# A helical minibinder against RNA polymerase subunit omega

The starting design is a 71-residue minibinder that lays its third and fourth helices across a largely helical face of the DNA-directed RNA polymerase subunit omega from Bacilli. All structures and outcomes here are computed predictions, not measurements.

Target: MLKPSIDSLLKEVPSKYSLVILASKRAHELDEGVQPTVESFDSVKSVGRALEEIEAGTVISDPNPEEKRERLRIEREERKRQREQEQKELENRLRDEKN

Starting binder: EEEEIKEYFKAFRELKKAVKGNKKLQKKVKKLEKKAKKNPEIGMILAMAYKNKIDPELIIDVMEEIAELLE

Co-folded model of the target and the binder:
């Protein structure tokens, strides 16, 4: 396997945008000496190695799971607060109607 | 459309700033800019990568590999 194909890579990630982000983060990790997820690489460049890992399906999920988790948590809390505020307003209106 | 084009130009401007003083990387950015003119998808992907705070030097290398695959 001399070079991953775009079709093979897109089987493993949902879009070309996700591919670029994942490959970038993984290449950085490989530059830092993080252990590879495959037995061997054909490429000598970290970016090529990241693409080989992605094609093999061994790079698990979110390249930055902590940041994404925090962002999703913030969004959920904002949405929850919005719903609670709306529910409180509805309850107040119903209470006023009774009175 | 136009919003994406603006982000594309912004991303290239930031890349040119980041590689100031490195002629090898400046050459690579110029090549990517030429490719992005022919295939706007390259520019849009670059802009998204910049929004995700990926290191400029790393982005250049990744985009060279991805652009080659997209051709």
């Amino acid at each position: 396997m001399l070079k991953p194909s775009i079709d093979s890579l897109l089987k493993e990630v949902p879009s070309k945008y996700s591919l670029v982000i994942l490959a970038s983060k993984r290449a950085h990790e490989l530059d830092e000496g993080v252990q590879p997820t495959v037995e061997s690489f054909d490429s000598v460049k970290s970016v090529g190695r990241a693409l080989e890992e992605i094609e093999a399906g061994t790079v698990i999920s979110d390249p930055n799971p902590e940041e994404k988790r925090e962002r999703l948590r913030i969004e959920r809390e904002e949405r929850k607060r919005q719903r609670e505020q709306e529910q409180k307003e509805l309850e107040n209106r119903l209470r006023d109607e009774k009175n | 459309e136009e919003e994406e084009i603006k982000e594309y130009f912004k991303a290239f401007r930031e890349l040119k700033k980041a590689v100031k003083g490195n002629k090898k990387l400046q050459k690579k950015v110029k090549k990517l800019e030429k490719k992005a003119k022919k295939n706007p998808e390259i520019g849009m992907i670059l802009a998204m990568a910049y929004k995700n705070k990926i290191d400029p030097e790393l982005i250049i290398d990744v985009m060279e590999e991805i652009a080659e695959l997209l051709e």

Binder I45, M48, V62 and I66 cover a hydrophobic patch around target Y17, V20 and I21. At its edges, binder E41 and E68 form salt bridges with target K16 and K3, respectively. Each variant is built on the parent sequence, the best design up to that point.

## The central patch and its edges

E41A+E65M+E68D alters both bridging glutamates, along with binder E65, which rests on target V47. Adding these mutations should make predicted binding weaker. The variant has no reliable pose; disrupted charge pairing is a plausible cause, but the mutations cannot be separated.

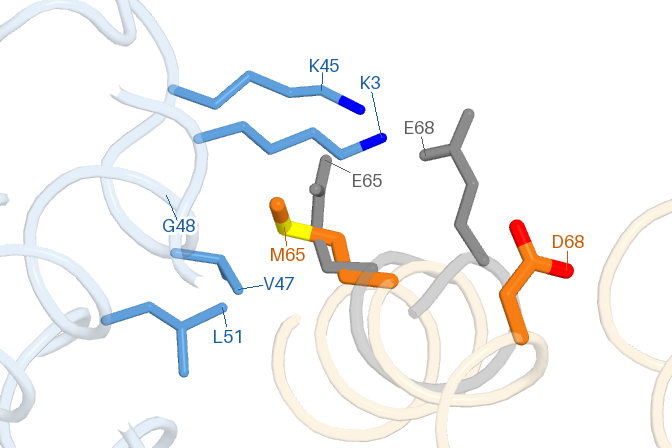
E65M and E68D near target K3, K45 and V47, with old side chains gray, new ones orange and target residues blue. In every panel, a dashed line is a polar contact in that particular model; the discussion ignores those that don't recur across predictions.

I54A+V62A trims a loop residue touching target S24 and a valine seated against target V20, S24 and V47. If we introduce the pair, we expect steady binding. The binder shifts, its A54 grazing target I21 and its A62 retaining target S24 and V47, so some bulk seems dispensable here.

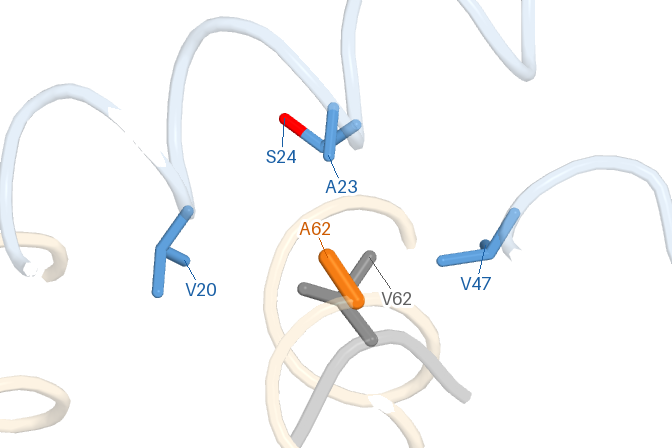
V62A beside target V20, S24 and V47.

K23P+V62T makes the same valine polar and replaces a lysine with no lasting target contact. With these introduced, modelled binding stays about the same. In a shifted pose, binder T62 keeps target V20 and V47 and hydrogen-bonds to target S24, which may offset the cost of burying a hydroxyl.

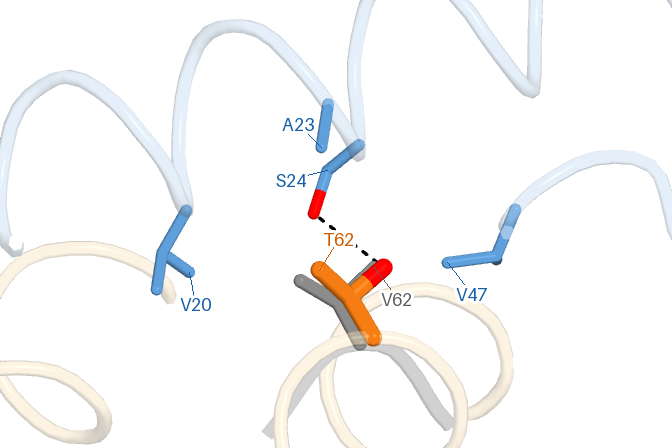
V62T near target V20, S24 and V47, with the old binder laid onto the new pose.

I45F+D61L+V62Y puts aromatic rings in place of that valine and of the isoleucine on target Y17 and V20, and changes an aspartate that grazes target V47. As a result, predicted affinity decreases. No convincing complex emerges, perhaps because the rings crowd the central patch.

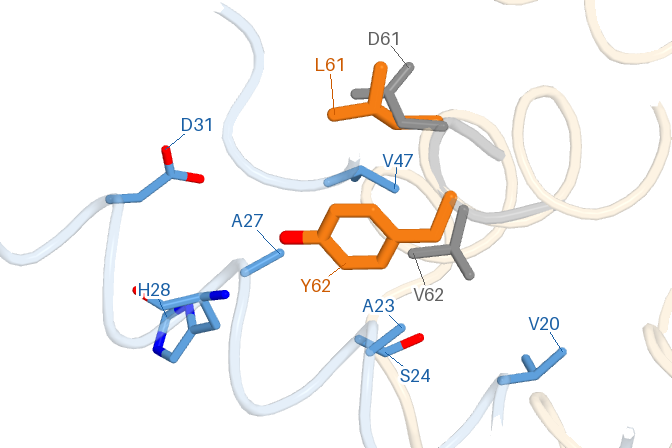
V62Y and D61L laid onto the earlier pose, near target V20, S24, D31 and V47.

E65D+I66V+L69I changes the helix 4 residues that meet, in turn, target V47, the L19 and V20 pair, and I6. Relative to the parent sequence, the computed interaction is weaker. The pose becomes uncertain; though each swap is conservative, shorter or differently branched side chains may together fit poorly.

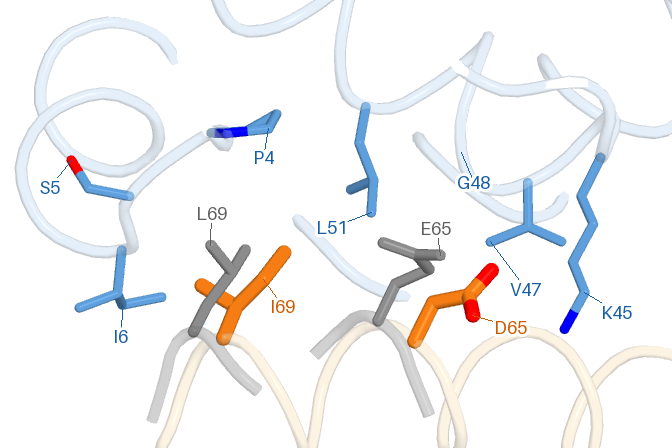
E65D and L69I near target I6, V47 and L51.

I54G+E68D removes the loop side chain on target S24 and shortens the partner of target K3. When these enter the parent sequence, predicted binding holds steady. Neither new residue keeps a stable contact. As the pose shifts, binder M44 and I66 leave the patch while binder D61 settles on target V47. The bridge to target K3 thus appears dispensable.

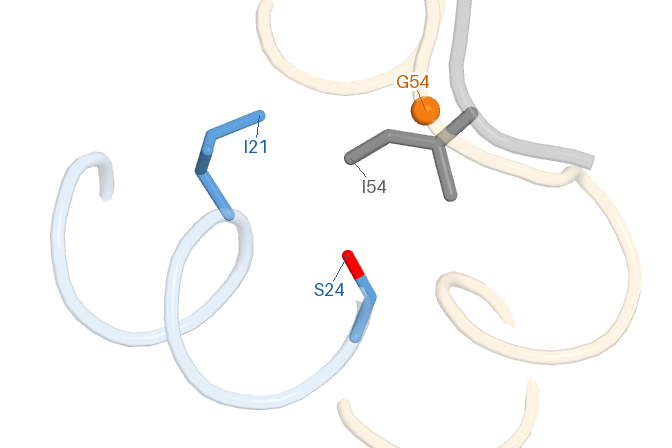
I54G beside target I21 and S24.

## The ends of helices 3 and 4

N52M+L69M replaces residues lying against target I21 and I6, respectively. Adding them should leave predicted binding about where it is. The pose moves, both contacts survive, and binder M69 also reaches target L9, apparently to little net effect.

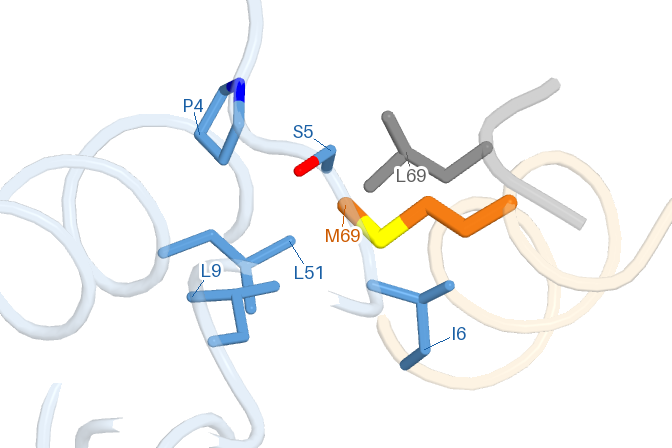
L69M near target I6 and L9.

E65L alone changes the glutamate resting on target V47. If we introduce it, we expect looser binding. The binder can no longer be placed with confidence. Leucine might seem a natural partner for valine, but target K3 and K45 are nearby and may favor a long acidic side chain.

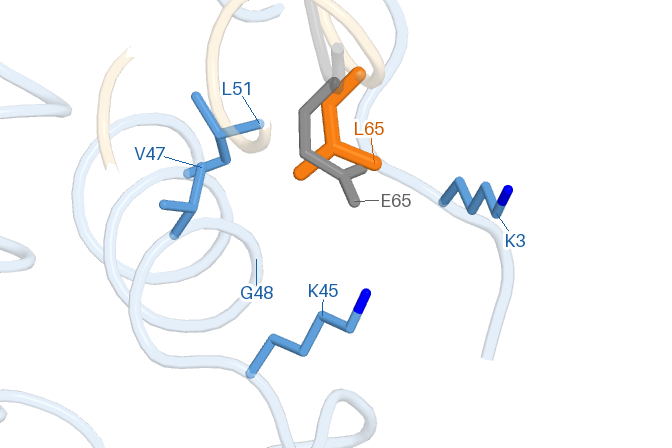
E65L among target K3, K45 and V47.

E41D+I45V+L69K shortens the partner of target K16, trims the contact with target Y17 and V20, and puts a charge beside target I6. With these introduced, modelled binding weakens. There is no dependable pose to inspect, though reduced reach from helix 3 could contribute.

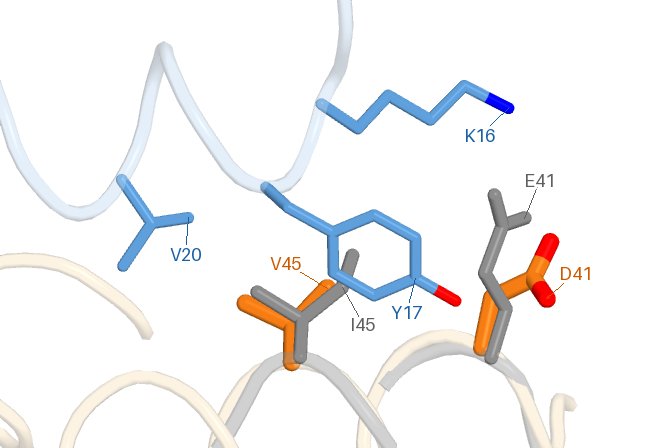
I45V and E41D laid onto the earlier pose, beside target K16, Y17 and V20.

E41P+E68M removes the acids paired with target K16 and K3. As a result, predicted affinity falls sharply, and the pose is unresolved. Beyond the lost charges, proline may distort helix 3. The starting design remains the parent sequence.

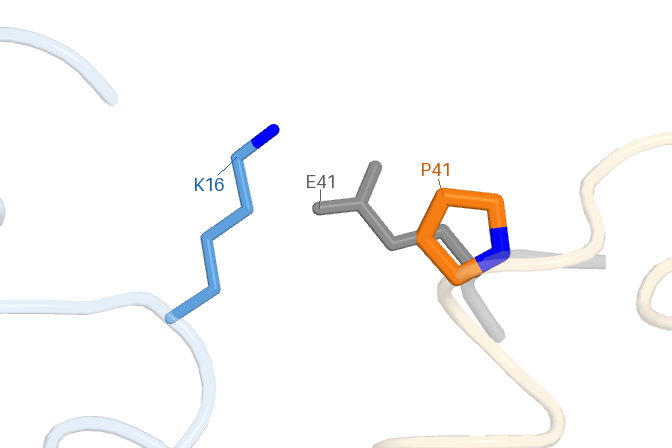
E41P laid onto the earlier pose, beside target K16.

## Helix 3 against target Y17 and I21

M48F replaces the methionine lying across target Y17 and I21. Relative to the parent sequence, it makes the computed interaction stronger, and it is carried forward. The ring keeps both partners, and binder A49 gains target V20, although binder M44 and M63 lose their contacts. A flat, rigid side chain probably fits this surface better.

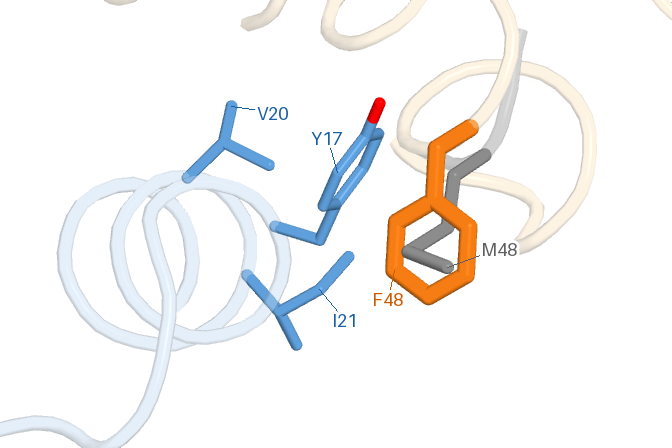
M48F against target Y17, V20 and I21.

F48I exchanges that ring on target Y17 and I21 for a branched aliphatic group. When it enters the parent sequence, predicted binding declines. Isoleucine holds only target Y17, and binder A49 loses target V20. The position seems to need reach as well as hydrophobicity, which methionine and phenylalanine both supply.

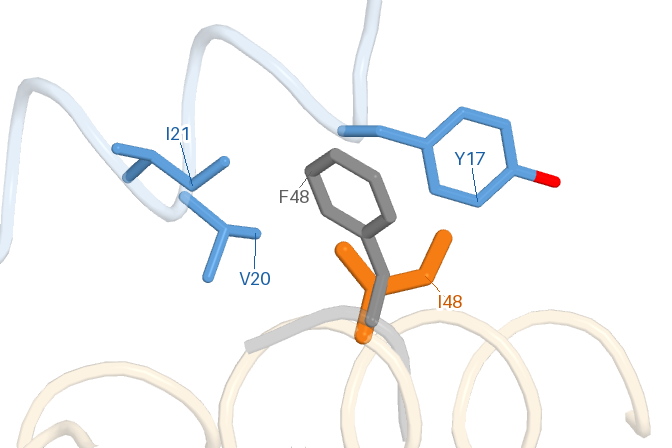
F48I against target Y17, V20 and I21.

## Along helix 4

D61L+L70M changes the aspartate skimming target V47 and the leucine touching target I6 and K16. Adding the pair should make little difference to predicted binding. Both positions keep their contacts and binder M44 returns to target Y17, but the new leucine apparently finds little surface to bury.

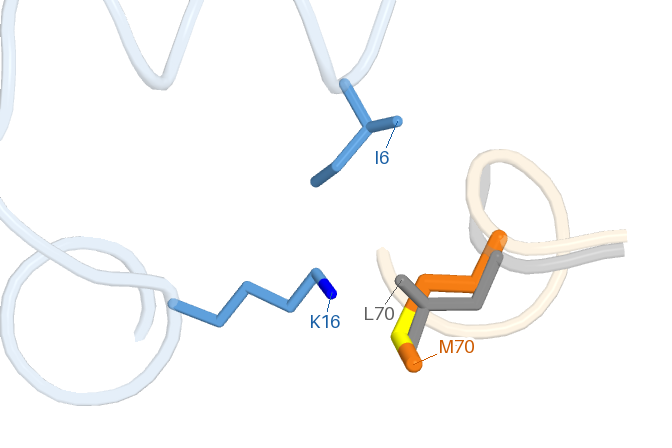
L70M beside target I6 and K16.

D61E+L69K lengthens that aspartate and replaces a leucine that now only brushes target K3, P4, I6, L9 and L51. If we introduce both, we expect steady binding. Binder E61 still skims target V47, while binder K69 meets target P4 and L9 and hydrogen-bonds to that proline's backbone. Losing the bridge to target K3 may cancel the gain.

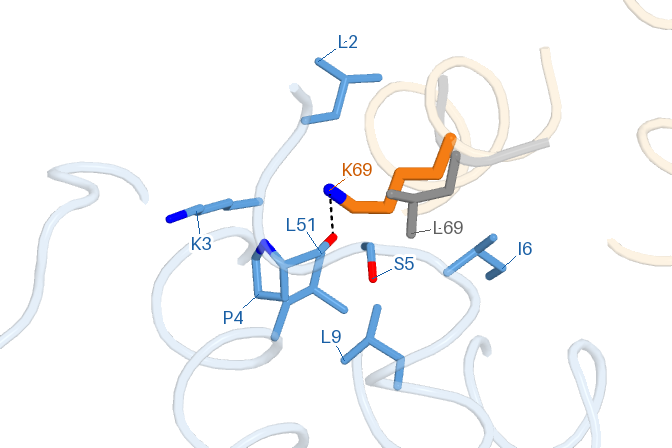
L69K near target K3, P4 and L9, with the old binder laid onto the new pose.

E1S+D61E+L70M combines the mutations beside target V47 and beside target I6 and K16 with one at the binder's N terminus, which has no persistent target contact. With these introduced, modelled binding improves, and all three are carried forward. Binder S1 stays free, E61 only skims, and M70 keeps target K16 but not I6. Binder M44 regains target Y17, as it does in D61L+L70M. These contacts do not explain the improvement.

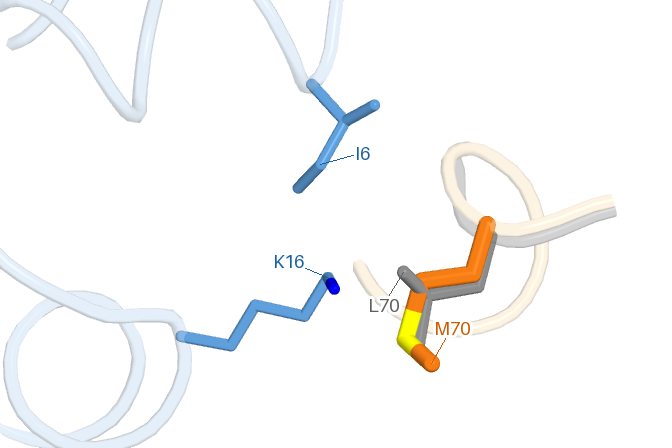
L70M near target I6 and K16.

## Around the loop between helices 3 and 4

N52M+E61R replaces the asparagine on target I21 and reverses the charge near target V47. As a result, predicted affinity increases, and both join the parent sequence. Binder R61 forms a salt bridge with target D31. Binder M52 keeps target I21 and adds target E67 and E70, while binder F48 gains target E70, R71 and I74; binder M44 loses target Y17. Both the bridge and the broader packing may help, but neither mutation is tested alone, and N52M+L69M gives no gain.

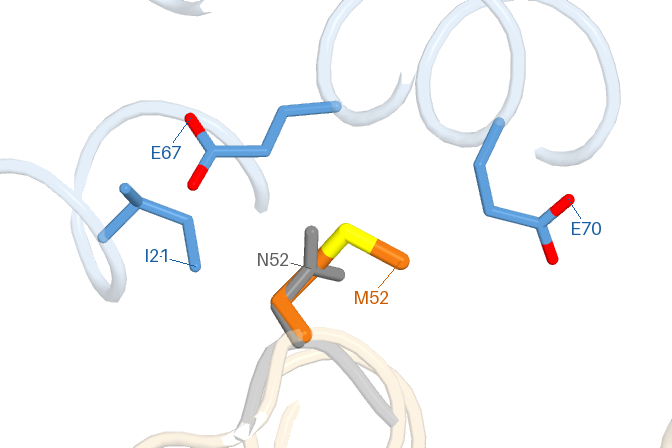
N52M near target I21, E67 and E70, with the old binder laid onto the new pose.

I54M changes the loop residue now resting on target I21 and S24. Relative to the parent sequence, the computed interaction is weaker, even though methionine keeps both and adds target V20. Since alanine and glycine are tolerated in earlier combinations, the longer chain may be crowding the site.

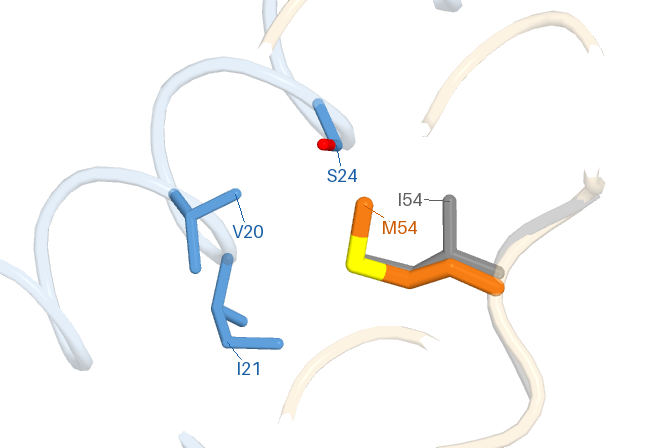
I54M beside target V20, I21 and S24.

## The whole interface

The best design is the start plus E1S+M48F+N52M+D61R+L70M. It has a confidently modelled interface and is predicted to bind far better than the start.

Final binder: SEEEIKEYFKAFRELKKAVKGNKKLQKKVKKLEKKAKKNPEIGMILAFAYKMKIDPELIIRVMEEIAELME

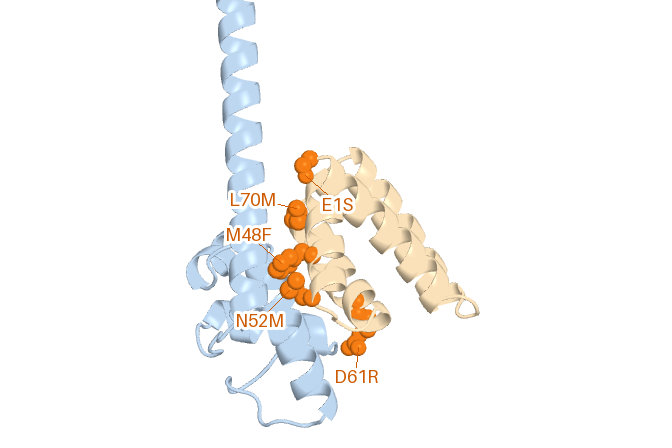
The final complex, with the target pale blue, the binder pale orange and side chains that differ from the start as orange spheres.

The predictions favor a hydrophobic center over target Y17, V20 and I21, with an aromatic ring at binder position 48, aliphatic side chains at 45 and 66, and a compact residue at 62. Around it, they favor glutamates at binder 41, facing target K16, and at binder 65, over target V47. As a pair, they also favor binder M52, reaching toward target E67 and E70, and binder R61, opposite target D31. Binder positions 68 and 69 are more forgiving.

The predictions argue against isoleucine at binder 48, methionine at 54 and leucine at 65. With less certainty, because the mutations come in groups, they also disfavor replacing binder E41, particularly with proline, shortening 45 or 66, and putting rings at 45 and 62.